# Side-chain swaps in a minibinder against a Prp3 domain

The binder covers a mostly helical surface of its target, where exposed hydrophobic side chains lie among polar and positively charged ones. The target is a small nuclear ribonucleoprotein Prp3 C-terminal domain-containing protein from Protostomia, possibly just one domain of it.

Target sequence: MGVHVAVYRVKDLFECASAKFKVEANASQLHMTGTVALHRGCCVVVVEGGPKQHAKYKRLMLHRIKWEEDMVKDADGSDVPNSCSLVWEGTVQQRAFGDMKFKVFAIEKQARAHFQSHRVEQYWDLAYSGAVLSQAD

Starting minibinder, 65 residues: SREEVERQIRELEEVLRRYREEGDRRSLRRAFAVLMTGDPDEPDEDATDEEAVSVLKRYLAVLQQ

Predicted complex (target, then binder):
Amino acid sequence: MGVHVAVYRVKDLFECASAKFKVEANASQLHMTGTVALHRGCCVVVVEGGPKQHAKYKRLMLHRIKWEEDMVKDADGSDVPNSCSLVWEGTVQQRAFGDMKFKVFAIEKQARAHFQSHRVEQYWDLAYSGAVLSQAD
Amino acid sequence: SREEVERQIRELEEVLRRYREEGDRRSLRRAFAVLMTGDPDEPDEDATDEEAVSVLKRYLAVLQQ
């Protein structure tokens, strides 16, 4: 018997107060645990719980919140549509987090350390590698 | 859009007023269900009326920023 986990990457969760509220309020009402790491260009939402709760949360993150209706700043300062993608899901033995909290990290290494302190740095690495690869070189 | 946000504000203010002044639990529960599930008819079995009021007031405050 395990805990289902989903990891989402959001381009910008700094400027969308309505979206931030829904991300937290829905996790709380579904009794899911997790964390939100806010870093410019790569925000990560991790939720932990049962399969039924994850189905509802996936609908929230991928369908109900219309991320692309909001224009946000990318790393170059250009206005681009916001976005959210599911970067990983799976089953683990134990929850890594408590009640969902938002934490802001100005430096990428500090965001990674947050996940590392919970022994789940791979969640950050999966999300961050996709964010870097999506940027034009 | 700003227009949609303003409409949501007016709708939430009216829902909260009707609950407090008229005891309209149905409008309260439907507004709460939309916020939590996207469907006004999906039941939320765990939240009390006062918890729903608290969440809706907090969301209203967010929209008004």
């Amino acid at each position: 018997m395990g805990v289902h986990v989903a990891v989402y990457r959001v381009k910008d969760l700094f400027e969308c107060a309505s979206a931030k509220f829904k991300v937290e309020a829905n996790a709380s009402q579904l009794h899911m645990t997790g964390t939100v790491a806010l870093h410019r260009g790569c925000c990560v939402v991790v939720v932990e719980g049962g399969p039924k709760q994850h189905a509802k949360y996936k609908r929230l993150m991928l369908h109900r919140i219309k991320w692309e209706e909001d224009m946000v700043k990318d790393a170059d300062g250009s206005d681009v549509p916001n976005s959210c993608s599911l970067v990983w899901e799976g089953t683990v033995q134990q929850r890594a987090f408590g009640d969902m909290k938002f934490k802001v990290f100005a430096i990428e290494k500090q965001a990674r350390a947050h996940f590392q302190s919970h022994r789940v740095e791979q969640y950050w690495d999966l999300a961050y590698s996709g964010a870097v690869l999506s940027q034009a070189d | 859009s700003r227009e949609e946000v303003e409409r949501q504000i007016r709708e939430l203010e009216e829902v909260l007023r009707r609950y407090r002044e008229e005891g309209d639990r149905r409008s309260l529960r439907r507004a709460f269900a939309v916020l939590m599930t996207g469907d006004p008819d999906e039941p939320d079995e765990d939240a009390t009326d006062e918890e729903a009021v608290s969440v809706l007031k907090r969301y209203l405050a967010v929209l008004q920023q």

All structures and binding outcomes here are computer predictions, not measurements.

Target residues are always labelled as such; all others belong to the binder. At the start, helix 2 and the following loop meet target K22, A25, Q29, K56 and R64, while helix 3 covers target A17, S18, F21 and K22. Each mutant is made from, and compared with, the current lead: the best design so far.

## 1. V34E and A47V

V34, in helix 2, makes a backbone hydrogen bond to target R64, and loop residue A47 grazes target Q29. What do V34E and A47V do together?

Result: Computed binding goes up sharply, and this mutant becomes the current lead. Both positions keep their contacts, and G38 gains a backbone hydrogen bond to target R64. Glutamate may suit the helix better than valine, but this mutant alone cannot separate the swaps.

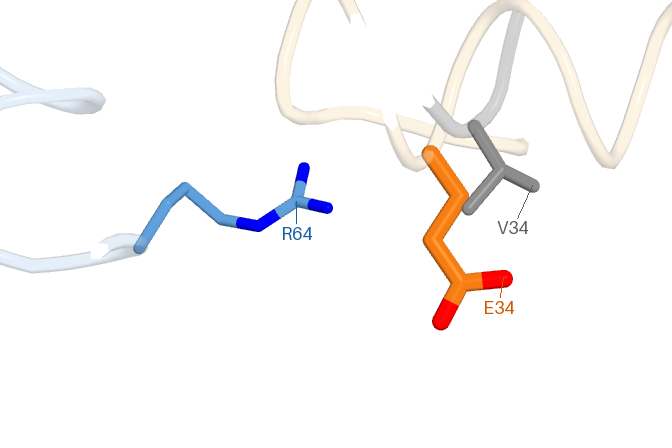
V34E beside target R64, with the old side chain gray, the new one orange and the target residue blue. Only one of the repeated predictions is pictured each time, with dashes for its possible hydrogen bonds; the text counts only contacts that most of the models share.

## 2. L35F

L35, in helix 2, rests against target F21 and K22. How does the larger, aromatic side chain of L35F fare?

Result: The calculation strongly disfavors it and finds no reliable bound arrangement. A rigid ring may not fit the space leucine occupies.

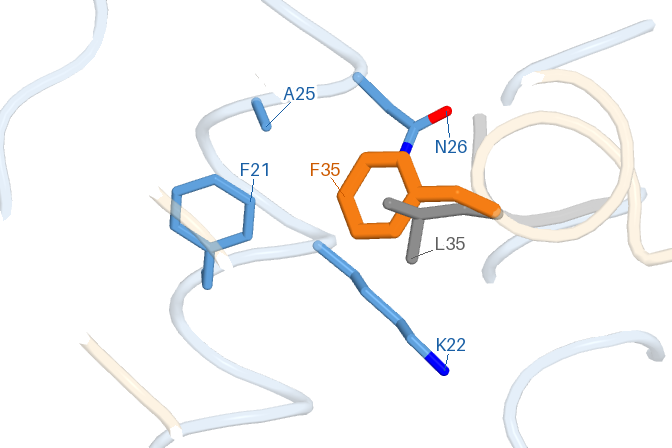
L35F with target F21, K22, A25 and N26.

## 3. E34V

E34 has a backbone hydrogen bond to target R64. What happens when E34V restores the original residue while V47 stays?

Result: Computed binding falls steeply, and the binder cannot be placed with certainty. The first gain therefore appears to depend on V34E. Valine branches close to the backbone, which may strain this part of helix 2.

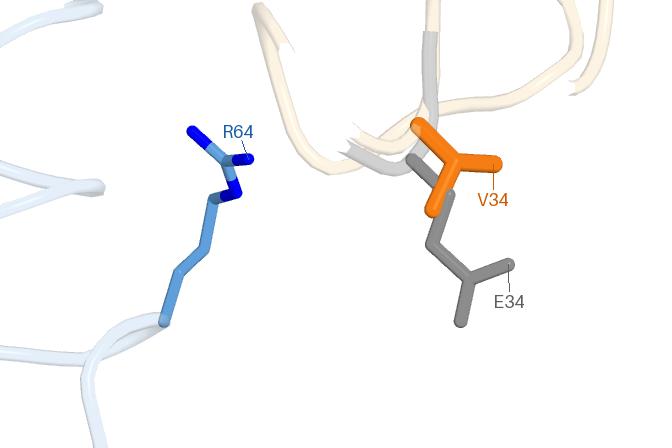
E34V near target R64.

## 4. E34Q and R58K

E34 bonds to target R64, while R58, in helix 3, lies against target F21 and forms a salt bridge with target E24. What follows from E34Q with R58K?

Result: The pair is computed to be very unfavorable. Q34 keeps its bond, and K58 still meets target F21 but lacks the salt bridge. A backbone bond to target R64 also passes from G38 to L35. Lysine's shorter reach may matter, though either swap could be responsible.

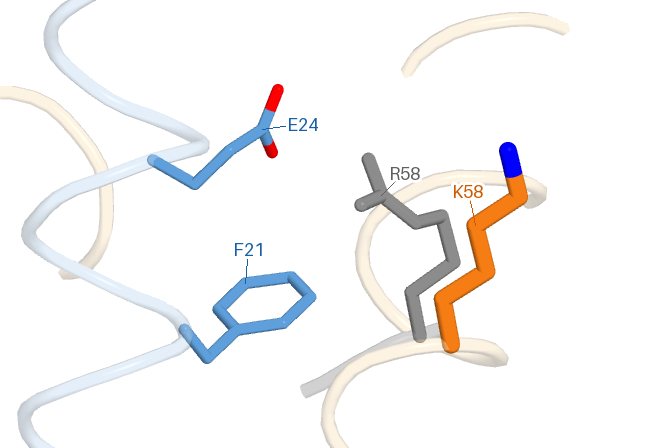
R58K with target F21 and E24.

## 5. L35M

L35 contacts target F21 and K22. What is the effect of L35M, which is still hydrophobic but unbranched?

Result: This swap is expected to hurt greatly. M35 retains target F21 but loses target K22, and takes over from G38 in bonding to target R64. Leucine's shape seems to matter beyond its hydrophobicity.

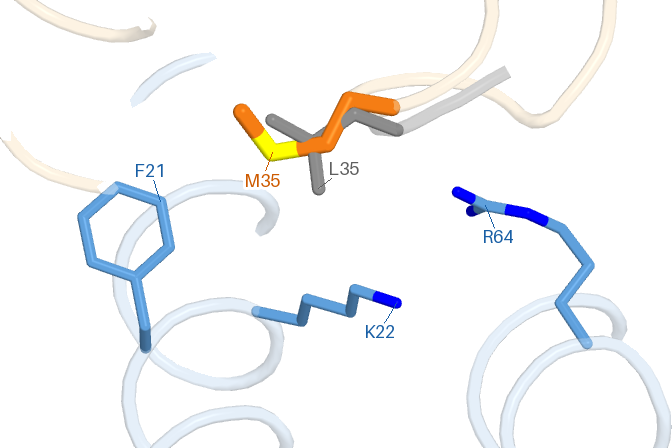
L35M among target F21, K22 and R64.

## 6. T37V

T37, in the loop after helix 2, only brushes target N26 and R64. What comes of T37V, which exchanges a hydroxyl for a methyl group?

Result: The calculation favors it, making this the current lead. V37 nestles against target K56 and L60. New backbone hydrogen bonds join V37 and L35 to target N26, and A33 to target R64. G38 loses its bond to target R64, and Y59 its packing with target K22. A nonpolar side chain probably settles more easily beside leucine and the hydrocarbon stem of lysine.

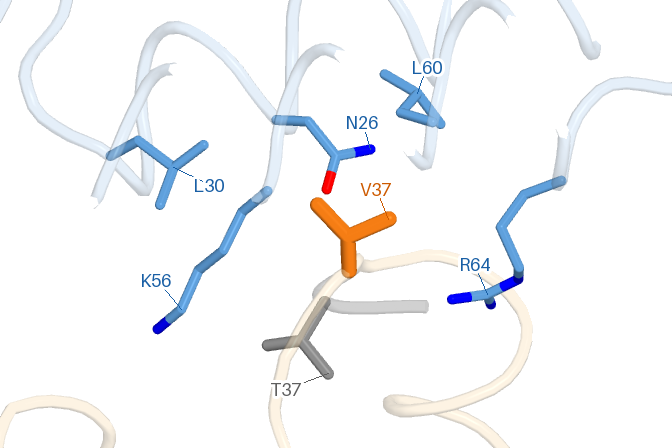
T37V with target N26, L30, K56, L60 and R64.

## 7. E34A

In the current lead, E34 makes only glancing contact with target K22 and R64. Does removing its charge with E34A matter?

Result: Computed binding is essentially unchanged, and the lead keeps E34. A34 makes the same faint contacts. The charge seems dispensable here, consistent with the idea that glutamate and alanine both suit a helix better than valine.

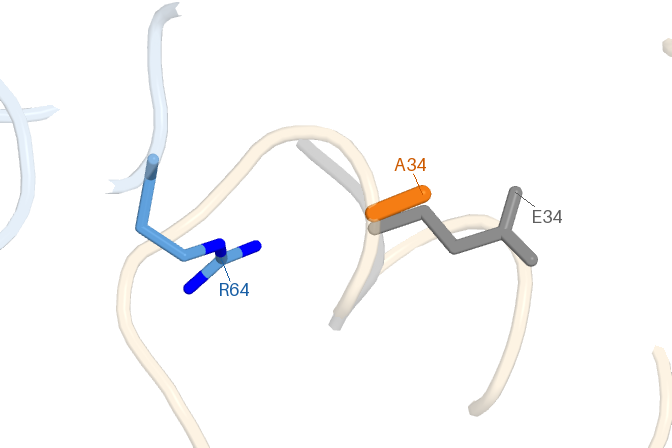
E34A beside target R64.

## 8. E34R and L35S

E34 skims target K22 and R64, and its neighbor L35 has a backbone hydrogen bond to target N26. How do E34R and L35S fare together?

Result: Computed binding goes down a long way. R34 grazes target R64, and S35 loses the bond, although V37 gains contact with target R59. Added positive charge near basic residues, the loss of leucine's bulk, or both could be the cause.

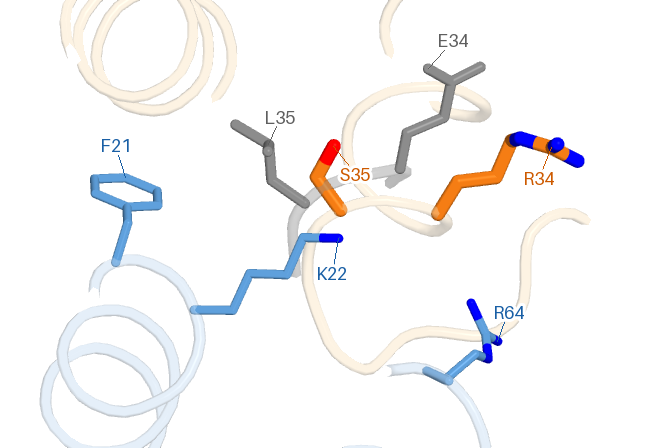
L35S and E34R with target F21, K22 and R64.

## 9. Y59I

Y59, in helix 3, lies against target S18 and F21 and hydrogen-bonds to that serine. What does Y59I do?

Result: It is computed to be highly unfavorable, leaving no dependable model of the complex. Isoleucine offers neither an aromatic ring nor a hydroxyl, and this site plausibly uses both.

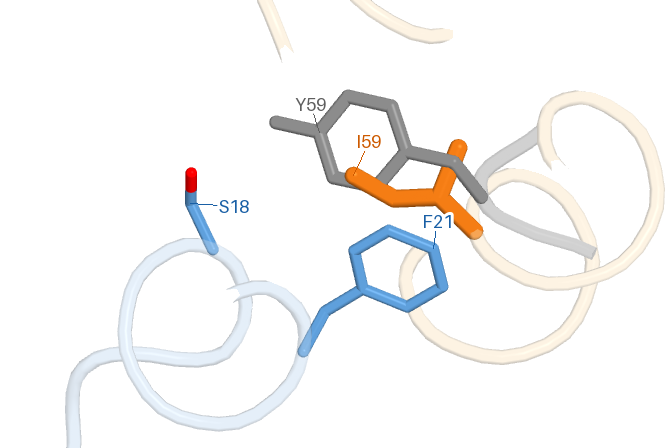
Y59I near target S18 and F21.

## 10. V55T

V55, also in helix 3, presses against target F21. What happens when V55T adds a hydroxyl at similar size?

Result: The swap is expected to help and joins the current lead. T55 touches target F21 only lightly, while L35 gains packing against that ring. The helices may settle differently around it, but the contacts do not clearly explain the gain.

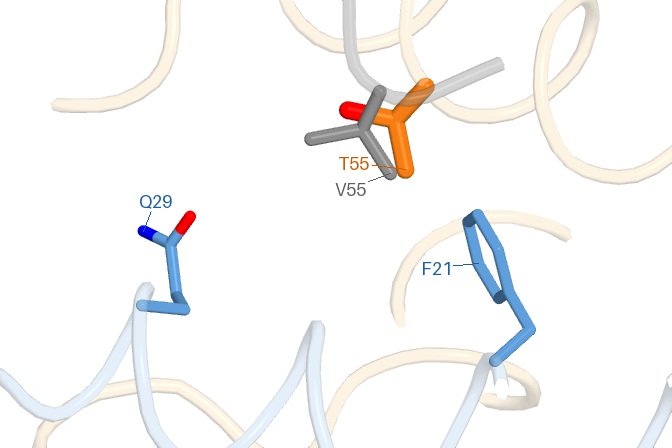
V55T with target F21 and Q29.

## 11. L35F and D39E

L35 now meets target F21 and K22 and bonds to target N26; loop residue D39 has no lasting partner. What is the effect of L35F with D39E?

Result: The mutant is heavily disfavored by the calculation. F35 loses target F21 while keeping the other contacts, and E39 forms a salt bridge with target R59. Given its earlier showing alone, L35F is the likelier cause.

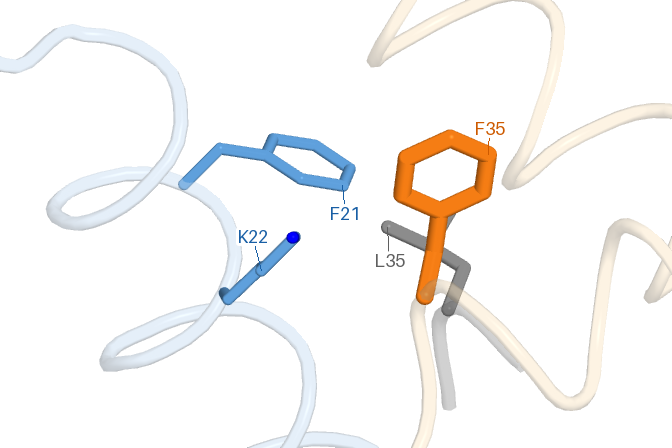
L35F beside target F21 and K22.

## 12. V37Q

V37 sits among target N26, K56, L60 and R64, with a backbone hydrogen bond to the asparagine. How does the longer, polar side chain of V37Q fare?

Result: Computed binding drops sharply. Q37 loses the bond and the packing, merely brushing target N26 and R64, as threonine did. The site appears to prefer a compact, nonpolar group.

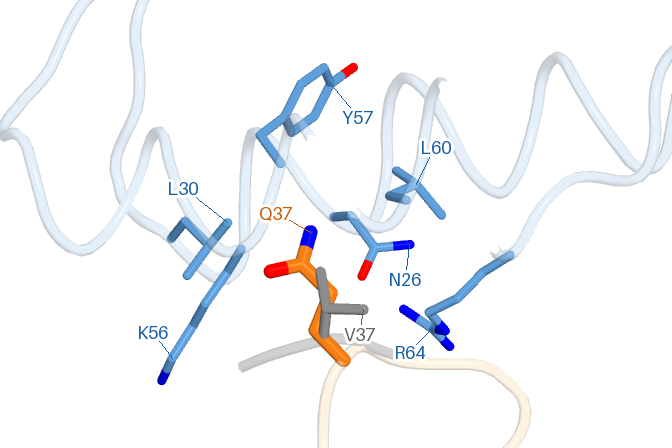
V37Q with target N26, L30, K56, Y57, L60 and R64.

## 13. P40A and R58M

Loop residue P40 makes no consistent contact with the target, while R58 leans on target F21. What do P40A and R58M do?

Result: Together they are computed to be unfavorable. A40 stays uninvolved and M58 still meets target F21, so the contacts offer no explanation. A looser loop or the loss of positive charge near target E24 might contribute.

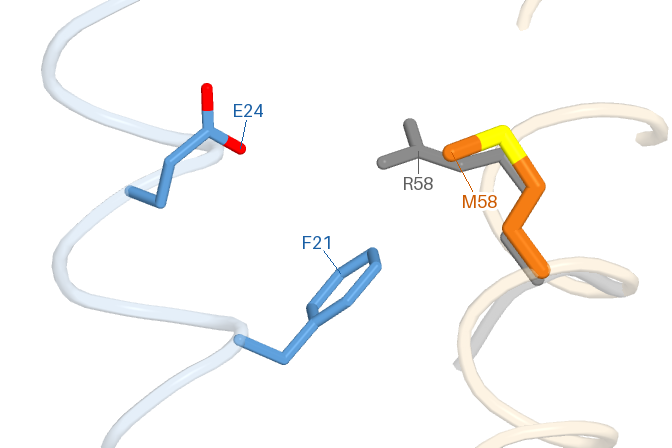
R58M near target F21 and E24.

## 14. E34A and V37T

E34 now has a backbone bond to target R64; V37 bonds to target N26 and also contacts target K56, L60 and R64. What follows from E34A with V37T?

Result: The combination is expected to hurt badly. The binder shifts, A34 disengages, and T37 retains only faint contacts. A33 loses its bond to target R64, while D39 gains a salt bridge there and M36 a backbone bond to target N26. The earlier single swaps point to V37T as the likelier cause.

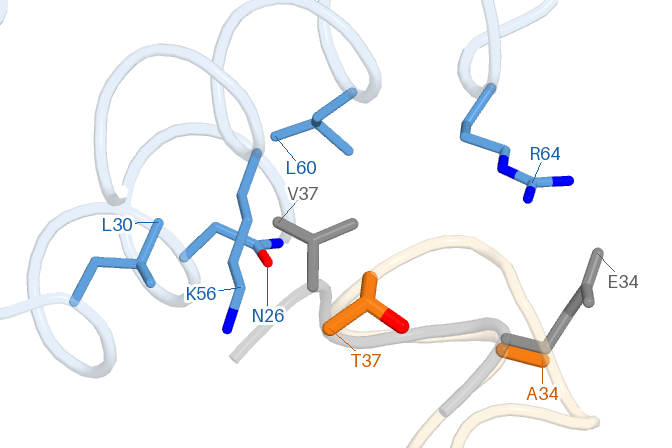
V37T and E34A with target N26, L30, K56, L60 and R64.

## 15. L35S and Y59S

L35 and Y59 both contact target F21 and K22, and hydrogen-bond to target N26 and S18 respectively. What happens with L35S and Y59S?

Result: The calculation strongly disfavors the pair, and no trustworthy placement emerges. Two small serines probably leave much of the surface around target F21 uncovered, though their separate effects are unknown.

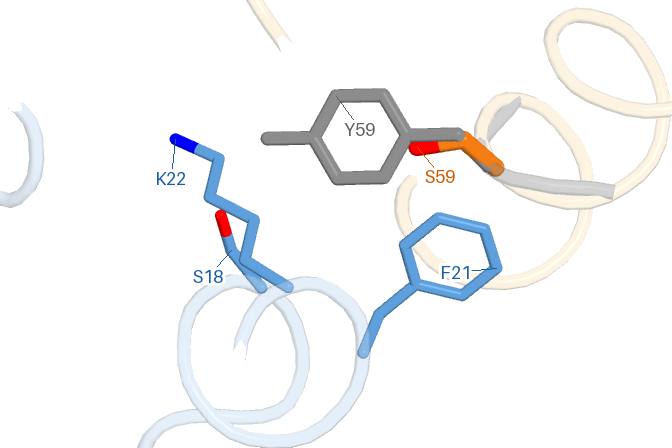
Y59S laid onto the earlier design's pose, with target S18, F21 and K22.

## 16. D46E and A52V

Neither D46, in the loop, nor A52, in helix 3, holds a steady contact with the target. Do D46E and A52V make a difference?

Result: Computed binding goes up, and both swaps enter the current lead. Neither new residue engages the target, but D44 gains a backbone hydrogen bond to target H31 and E45 a salt bridge with target K56. One or both swaps may act indirectly by repositioning the loop.

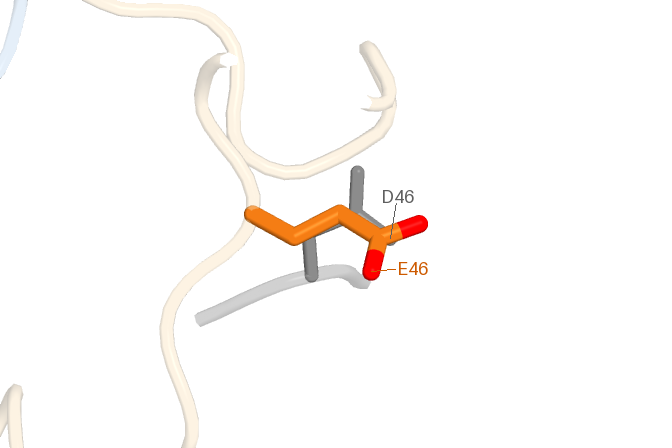
D46E, with no target residue close enough to be drawn.

## 17. L35D and D39Y

L35 has its backbone bond to target N26, and D39 just reaches target K56. How do L35D and D39Y fare?

Result: This mutant is computed to be much less favorable. D35 loses the bond and only grazes target K22. Y39 settles against target L30 and K56, and M36 trades target Q29 for target F21. V37 loses its packing with target K56, and D44 its bond to target H31. Aspartate may suit leucine's site poorly, or tyrosine may crowd the loop.

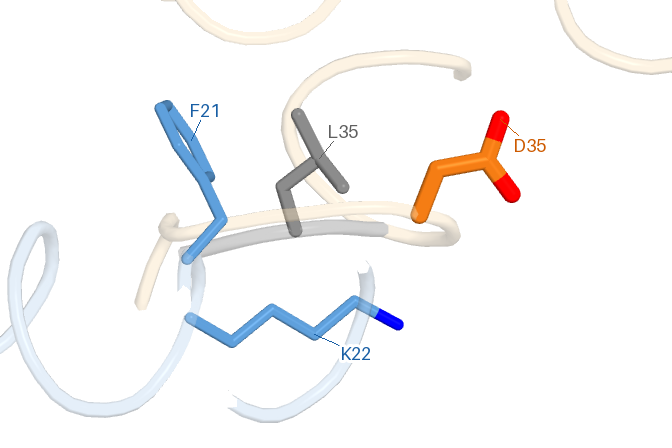
L35D beside target F21 and K22.

## 18. T55V and Y59V

T55 and Y59 both rest on target F21, and Y59 also contacts and hydrogen-bonds to target S18. What comes of T55V with Y59V?

Result: Computed binding falls steeply, with no well-defined bound position. The mutant undoes a favored swap and removes the tyrosine, so both changes may contribute.

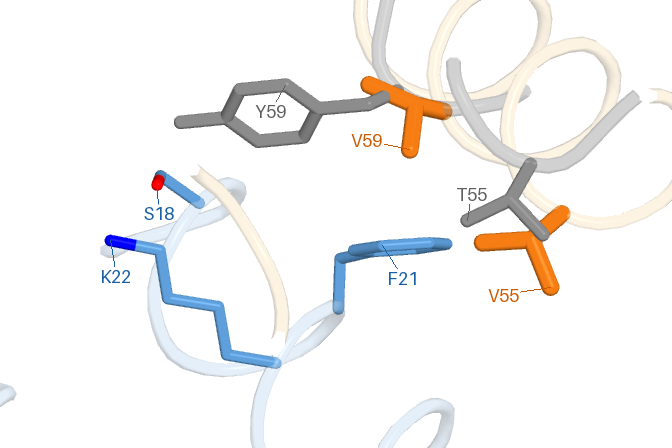
Y59V and T55V with target S18, F21 and K22.

## 19. L35Q

L35 is linked to target N26 by a backbone hydrogen bond. What does the polar amide of L35Q do?

Result: It is expected to hurt substantially. Q35 keeps the bond and meets target F21, while M36 and G38 gain backbone bonds to target R64 and R59 respectively. However, D44 loses its bond to target H31, and E45 its salt bridge with target K56. Leucine's shape may help seat the neighboring loop in a way these added contacts cannot replace.

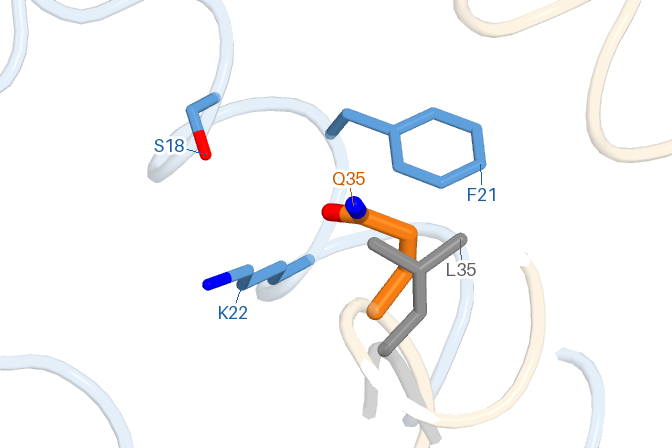
L35Q with target S18, F21 and K22.

## What the predictions favor

The best design overall is mutant 16, carrying V34E, T37V, D46E, A47V, A52V and V55T. Its computed binding is far better than that of the start, and its interface is predicted with confidence.

Final sequence: SREEVERQIRELEEVLRRYREEGDRRSLRRAFAELMVGDPDEPDEEVTDEEVVSTLKRYLAVLQQ

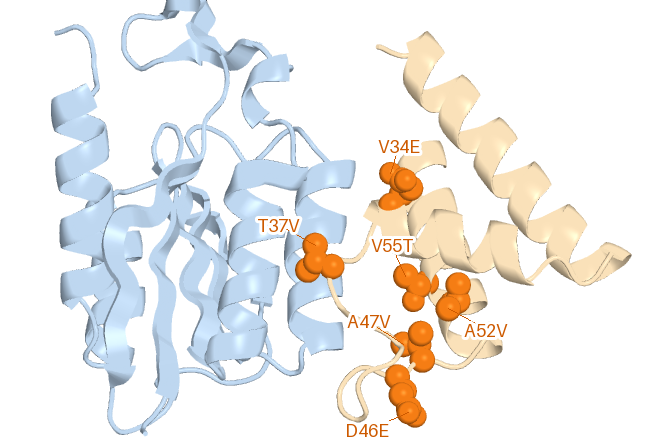
The whole final complex, with the target pale blue, the binder pale orange and side chains that differ from the start as orange spheres.

The predictions favor a binder that covers two neighboring patches. On the first, T55, R58, Y59 and V62 of helix 3 gather around target F21. Tyrosine is preferred at 59, where it also bonds to target S18, and threonine is favored over valine at 55. Arginine at 58 can reach target E24, although its replacements appear only in paired swaps.

On the second patch, a compact, nonpolar valine at 37 fits against target K56, L60 and R64, supported by backbone bonds from this stretch to target N26, R59 and R64. Position 35 favors leucine over every alternative tried, even where its visible contact is only a backbone bond. Position 34 accepts helix-friendly glutamate or, alongside V37, alanine. F32 and M36 cover target Q29, and acidic E42 and E45 pair with target K52 and K56, though no swap tests these four.

The calculations argue against replacing L35 or Y59, putting a polar side chain at 37, or returning valine to 34. They also show that a new salt bridge or hydrogen bond need not raise predicted binding when one of these preferred side chains is lost.